The site on this target, a phage protein from Bacteroidota, posed a mixed chemical problem. A helix set greasy side chains beside a histidine and a lysine, and a neighbouring strand offered exposed backbone. A binder had to cover nonpolar surface while finding partners for the polar groups it buried.

Target sequence: MNIKLCYLYRDGANYKRYGKVVFENTSLLPLHKIGTAIIASLIEGEWFYAKKWNLPDLHFDKWDNEIDHDYHEYSGIEETEEQPTQGDISDFLKQISNEH

Starting binder, a nanobody: QVQLVESGGGLVQAGGSLRLSCAASGRTSGNYTMGWFRQAPGKEREFVAVVFWKVNITDYAHSVKGRFTISRDNAKNTVYLQMNSLKPEDTAVYYCAVINVYSDFDNVDYWGQGTQVTVSS

Structure prediction before any mutation:
């Protein structure tokens, strides 16, 4: 089973864009272990920079300094049979734990 | 302080179903990652299921996956465990827990008193 990670971008006017990526899970990590590791890497338990996590940036097509910002929100994870769009979840968890 | 009150345990025949409830009360109720653990006689307490606060994550022990379903009602500050296709091996005291996701489940913040589930063959 692969791991689908869901996240979103919320602009200053509270319009939302949703995204997802799919990782392999070759080490067979349990969802709750993956979930806690991701939460530990979030800014104030809520936010992340998609670029630093090598995830697609969900900003609307045109940047607007009055309503746009760099933050994305973590929505959750689930098991999936969908094809991977990213690498392995273990490499991703190592990468995001090294961000400052 | 948070208090956890479990209900819904009892005696059921193998193949039967039970639904456990755990109502949380106290400060900031509803903002907790909550789960279920169980302890059979002579065994260590083991993880059963978890539903995360705010993020969409649920997980289960391998031994119950596909048979048990965890859910929550944030308006009632209540978490549920629907247990289907029960086996004698599921006999245990079931504990509701508020789980510290930053400690990777090593330190449960609050435990309920437990509710007995007995599955007869």
């Amino acid at each position: 089973m692969n791991i689908k990670l869901c996240y979103l971008y919320r602009d200053g006017a509270n319009y939302k864009r949703y995204g997802k990526v799919v990782f392999e899970n070759t080490s067979l990590l349990p969802l709750h272990k993956i979930g806690t590791a991701i939460i530990a890497s979030l800014i104030e338990g809520e936010w992340f920079y998609a670029k630093k996590w090598n995830l697609p940036d969900l900003h609307f097509d045109k940047w607007d300094n009055e309503i746009d910002h760099d933050y994305h929100e973590y929505s959750g994870i689930e098991e999936t049979e969908e094809q991977p769009t990213q690498g392995d979840i273990s490499d991703f968890l190592k990468q995001i734990s090294n961000e400052h | 302080q948070v208090q956890l009150v479990e209900s819904g345990g009892g005696l059921v025949q193998a193949g039967g179903s039970l639904r456990l409830s755990c109502a949380a009360s106290g400060r900031t109720s509803g903002n907790y990652t909550m789960g279920w653990f169980r302890q059979a006689p002579g065994k260590e307490r083991e993880f059963v299921a978890v539903v995360f606060w705010k993020v969409n994550i649920t997980d289960y022990a391998h031994s119950v996956k596909g048979r048990f379903t965890i859910s929550r009602d944030n308006a009632k500050n209540t978490v549920y465990l629907q247990m289907n296709s029960l086996k004698p091996e599921d006999t245990a005291v079931y504990y509701c827990a508020v789980i510290n996701v930053y400690s990777d489940f090593d330190n449960v913040d609050y435990w309920g008193q437990g509710t007995q589930v007995t599955v007869s063959s």

Residues are numbered sequentially along each chain, not by an antibody scheme. All structures and outcomes here were computed, not measured.

In the starting model, the binder's CDR2 loop bridged the target's helix (Leu31 to Ala40) and strand (Tyr74 to Glu79), while CDR3 lay against the helix. Each trial changed the best design so far.

## Trial 1: Asp59→Gly

Incorporating Asp59→Gly in CDR2 was predicted to reduce affinity sharply. The aspartate had rested against the target's Leu31 and His32, hydrogen-bonding to their backbone and to the histidine side chain. Backbone NH groups at the start of a helix welcome a carboxylate. Glycine offered no substitute, and the variant had no reliable docked arrangement.

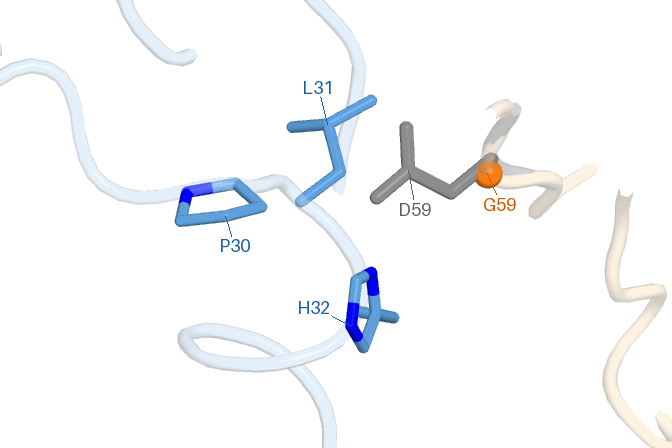
Asp59→Gly overlaid on the earlier pose near target Pro30, Leu31 and His32, with the old side chain gray, the new one orange and the target's residues blue. Here and below, any dashes link polar atoms that lie close in one sampled model; the description keeps to bonds found in a majority of the models.

## Trial 2: Phe105→His

The predicted effect of Phe105→His in CDR3 was much weaker binding. Phenylalanine had leaned on the target's His32 and Thr36, whereas the histidine variant could not be placed with confidence. A smaller, more polar ring probably covered this patch less well.

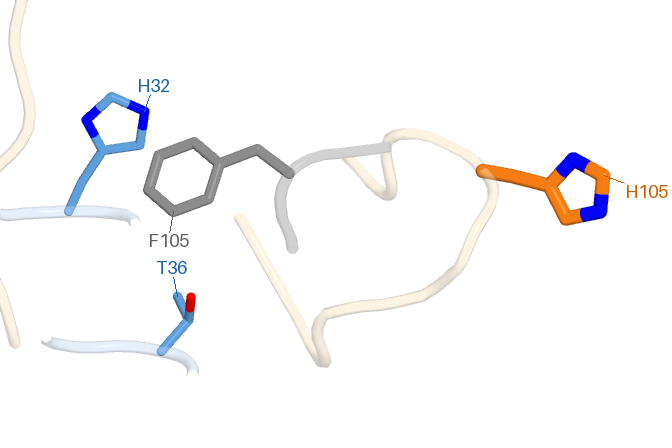
Phe105→His overlaid on the earlier pose near target His32 and Thr36.

## Trial 3: Asp59→Leu

Swapping in Asp59→Leu left a far weaker predicted binder, with no dependable pose. Leucine has roughly aspartate's shape, but its side chain cannot hydrogen-bond to the target's Leu31 and His32. Together with glycine, it suggested that this position needed polar chemistry as well as volume.

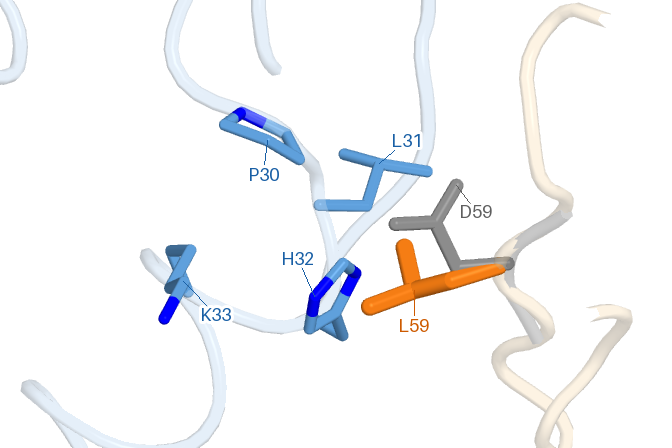
Asp59→Leu overlaid on the earlier pose beside target Pro30 to Lys33.

## Trial 4: Val50→Ile

Val50→Ile in CDR2 was a large computed loss for binding. Valine had only grazed the target's His32, so direct contact hardly explained why the complex became uncertain. The extra carbon may have crowded neighbouring binder residues.

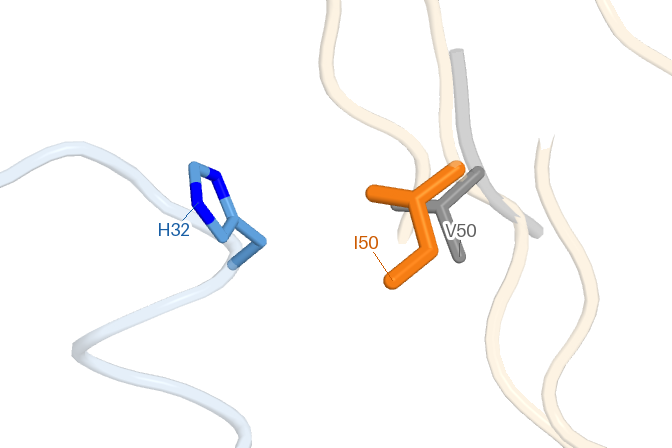
Val50→Ile near target His32.

## Trial 5: Val55→Asn

Introducing Val55→Asn in CDR2 was expected to cut affinity severely. Valine had sat against the target's Tyr74, and no convincing pose emerged with asparagine. An amide is costly to pull out of water and probably suited that aromatic surface poorly.

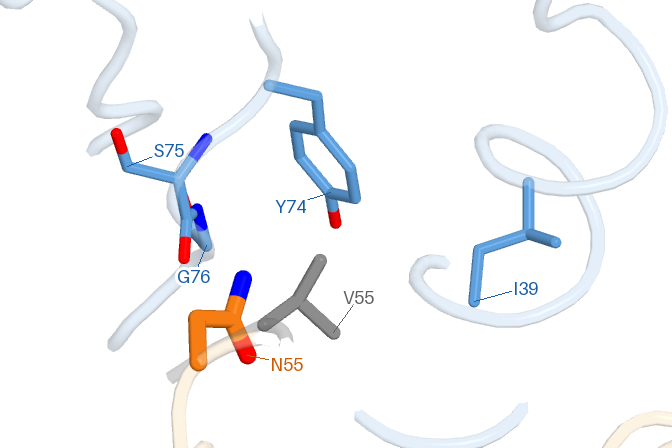
Val55→Asn overlaid on the earlier pose near target Ile39, Tyr74, Ser75 and Gly76.

## Trial 6: Phe52→Gly

With Phe52→Gly in CDR2, modelled binding became far weaker. The ring had spanned the target's His32, Gly35, Thr36 and Ile39, where the glycine leaves room for a large group to approach the helix. Removing the ring presumably emptied the middle of the interface, and the pose was no longer trustworthy.

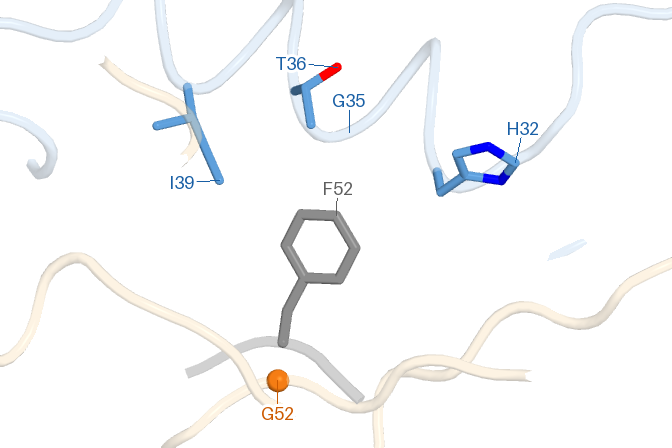
Phe52→Gly overlaid on the earlier pose near target His32, Gly35, Thr36 and Ile39.

## Trial 7: Asn56→Tyr

Asn56→Tyr made the nanobody a much poorer predicted binder, without a well-defined pose. This CDR2 residue had formed backbone-to-backbone hydrogen bonds with the target's Ser75 and Ile77. Tyrosine has the same backbone atoms, so it may instead have disturbed the loop shape that aligned them; asparagine tolerates unusual backbone angles better.

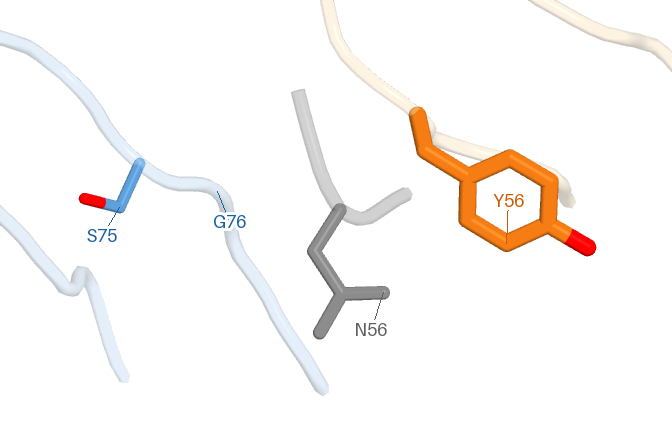
Asn56→Tyr near target Ser75 and Gly76.

## Trial 8: Thr33→Leu

The calculations rated Thr33→Leu in CDR1 a gain for binding, and it was carried forward. Neither side chain touched the target consistently. Elsewhere, the binder's Phe47, Lys54 and Val101 even lost packing against the target's His32, Glu46 and Thr36, respectively. The contacts therefore did not explain the gain, though leucine may have supported the adjacent loops better.

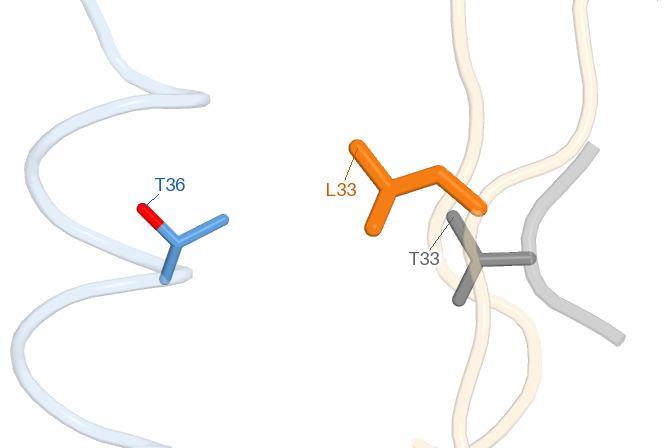
Thr33→Leu near target Thr36.

## Trial 9: Leu33→Phe

Incorporating Leu33→Phe was predicted to lower affinity steeply. Leucine had made no lasting target contact, yet phenylalanine left the docking uncertain. One reading was that this space suited a medium-sized nonpolar side chain better than either threonine or a rigid ring.

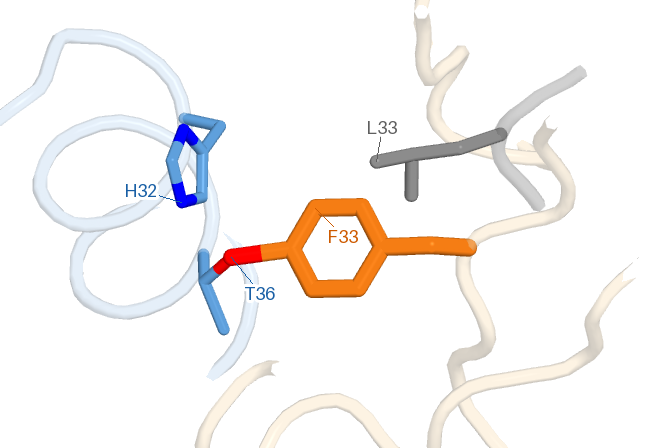
Leu33→Phe near target His32 and Thr36.

## Trial 10: Val55→Phe

The computed effect of Val55→Phe was weaker binding. Valine by then touched the target's Tyr74 and Ser75; phenylalanine kept those contacts and also reached Ile39 and Leu42. More contact did not mean a better fit, perhaps because the ring strained the loop. The setback was milder than with asparagine, consistent with a preference for a compact nonpolar residue.

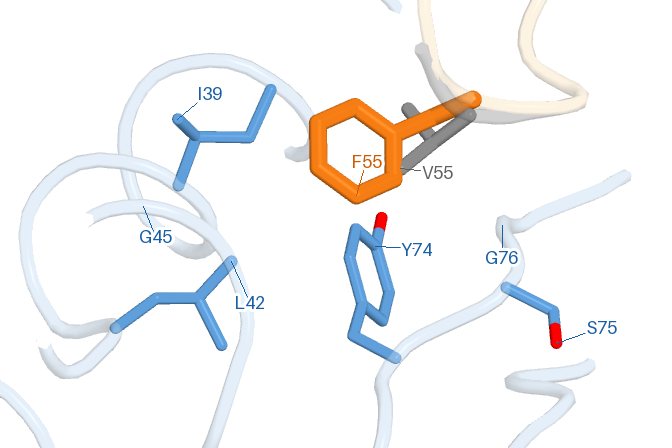
Val55→Phe among target Ile39, Leu42, Gly45, Tyr74, Ser75 and Gly76.

## Trial 11: Phe52→Asp

Swapping in Phe52→Asp gave a far weaker modelled binder that could not be docked reliably. The ring covering the target's His32, Gly35, Thr36 and Ile39 gave way to a short, charged group. Like glycine, aspartate probably left too much uncovered, and burying its charge would have added a cost.

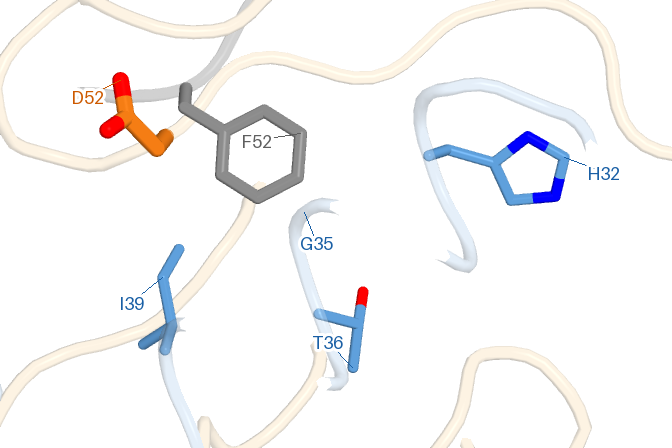
Phe52→Asp near target His32, Gly35, Thr36 and Ile39.

## Trial 12: Phe105→Arg

Phe105→Arg came out as a heavy predicted loss. In the best design so far, the phenyl ring lay against the target's His32; arginine yielded no credible pose. As with histidine, a polar replacement seemed a poor substitute, and positive charge near the target's Lys33 may have hurt further.

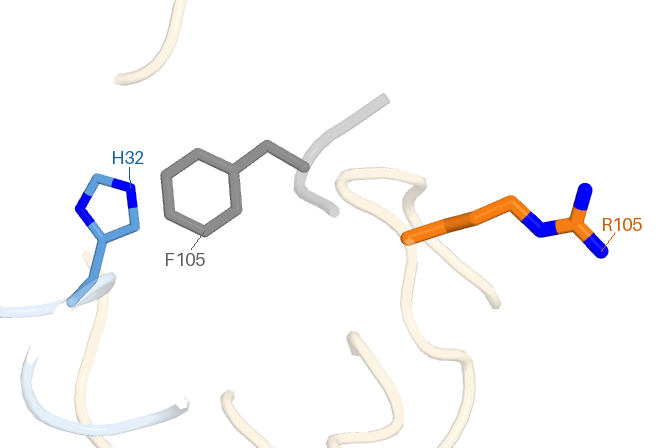
Phe105→Arg overlaid on the earlier pose near target His32.

## Trial 13: Ile57→Val

Introducing Ile57→Val in CDR2 was expected to boost affinity, and the change joined Leu33 in the best design so far. Isoleucine had contacted the target's Tyr74, Gly76 and Ile77. Valine kept Gly76 and Ile77 but traded Tyr74 for Leu31. Still branched and suited to a strand, the shorter side chain may have settled more comfortably between the target's strand and helix.

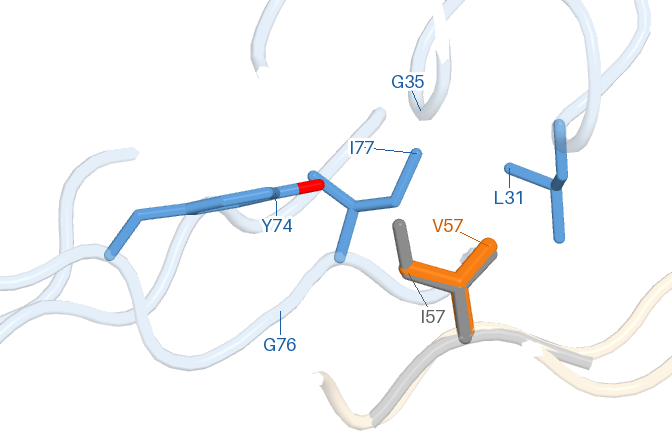
Ile57→Val among target Leu31, Gly35, Tyr74, Gly76 and Ile77.

## Trial 14: Asp104→Asn

With Asp104→Asn in CDR3, predicted binding grew much weaker and the pose became doubtful. Aspartate had formed a salt bridge with the target's Lys33. Because asparagine keeps nearly the same shape without the charge, the result pointed to the charge itself.

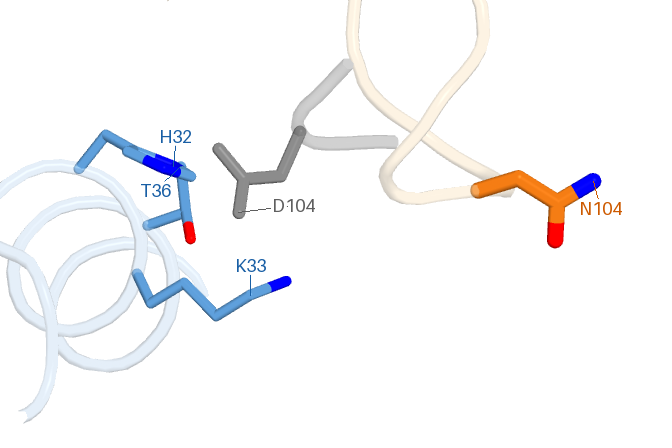
Asp104→Asn overlaid on the earlier pose near target His32, Lys33 and Thr36.

## Trial 15: Tyr102→Trp

Tyr102→Trp in CDR3 left a far poorer binder in the modelling. Tyrosine had covered the target's Ile39 and Ala40, while tryptophan gave no secure placement. Both are aromatic, so the larger ring system or the missing hydroxyl may have been responsible.

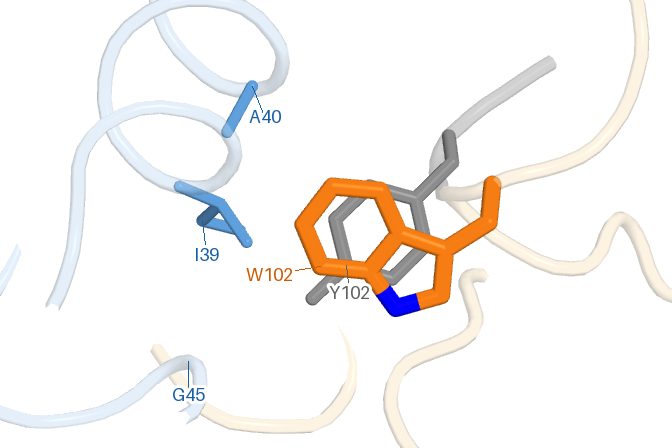
Tyr102→Trp overlaid on the earlier pose near target Ile39, Ala40 and Gly45.

## Trial 16: Asp104→Arg

Asp104→Arg was a large computed loss for binding, with no believable pose. It replaced the salt-bridge partner of the target's Lys33 with a like charge. Repulsion was plausible, although neutral asparagine had already suggested that losing the negative charge was enough.

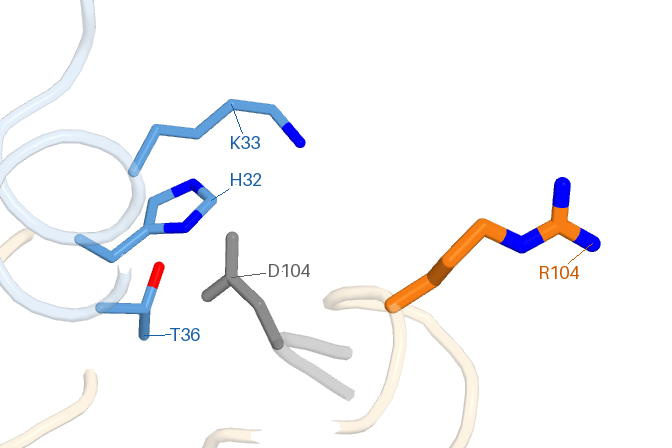
Asp104→Arg overlaid on the earlier pose near target His32, Lys33 and Thr36.

## Trial 17: Val50→Ala

Incorporating Val50→Ala was predicted to reduce affinity greatly, leaving the pose unresolved. Valine's faint contact with the target's His32 again explained little. Since both larger and smaller side chains fared badly, valine probably filled a closely sized space supporting the binding surface.

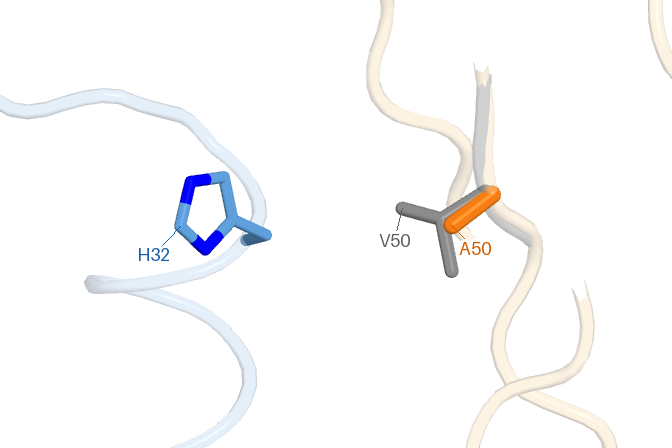
Val50→Ala overlaid on the earlier pose near target His32.

## The resulting design

The best design overall carried Thr33→Leu + Ile57→Val. Its predicted binding was far better than the starting design's, although confidence in the interface was only moderate.

Final sequence: QVQLVESGGGLVQAGGSLRLSCAASGRTSGNYLMGWFRQAPGKEREFVAVVFWKVNVTDYAHSVKGRFTISRDNAKNTVYLQMNSLKPEDTAVYYCAVINVYSDFDNVDYWGQGTQVTVSS

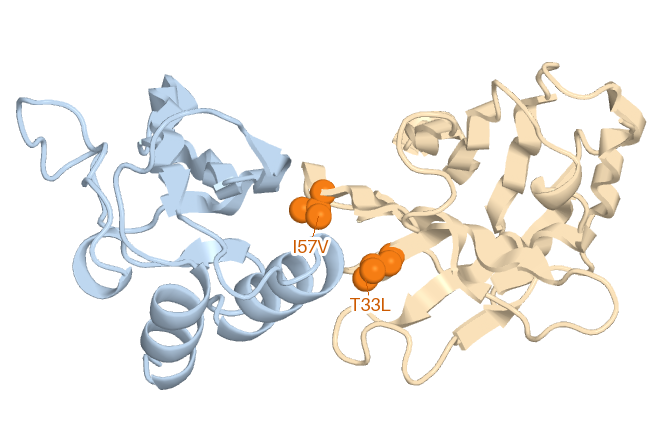
The whole final complex, with the target pale blue, the binder pale orange and the side chains changed from the start as orange spheres.

## What this target wants

Along the target's helix, the predictions favored phenylalanine at binder position 52 over His32, Gly35, Thr36 and Ile39, another at 105 against His32, and tyrosine at 102 on Ile39 and Ala40. They favored aspartate at 59 for the backbone of Leu31 and His32, and at 104 for Lys33.

Along the strand, they favored compact valines at binder positions 55 and 57, flanking an Asn56 whose backbone paired with the target's Ser75 and Ile77. Val50 and Leu33 of the binder appeared to matter indirectly, through fit.

Other contacts in the final model went untested: the binder's Asn31 touched Ile39 and hydrogen-bonded to the Gly45 backbone, Val101 met Thr36 and Ile39, and framework Lys65 formed a salt bridge with Glu79.

The predictions argued against removing either aspartate's charge, putting small or polar residues in place of the phenylalanines, making position 55 polar, or resizing Val50. They also disfavored larger aromatic residues at 33, 55, 56 and 102, even at 55, where the ring reached more of the target.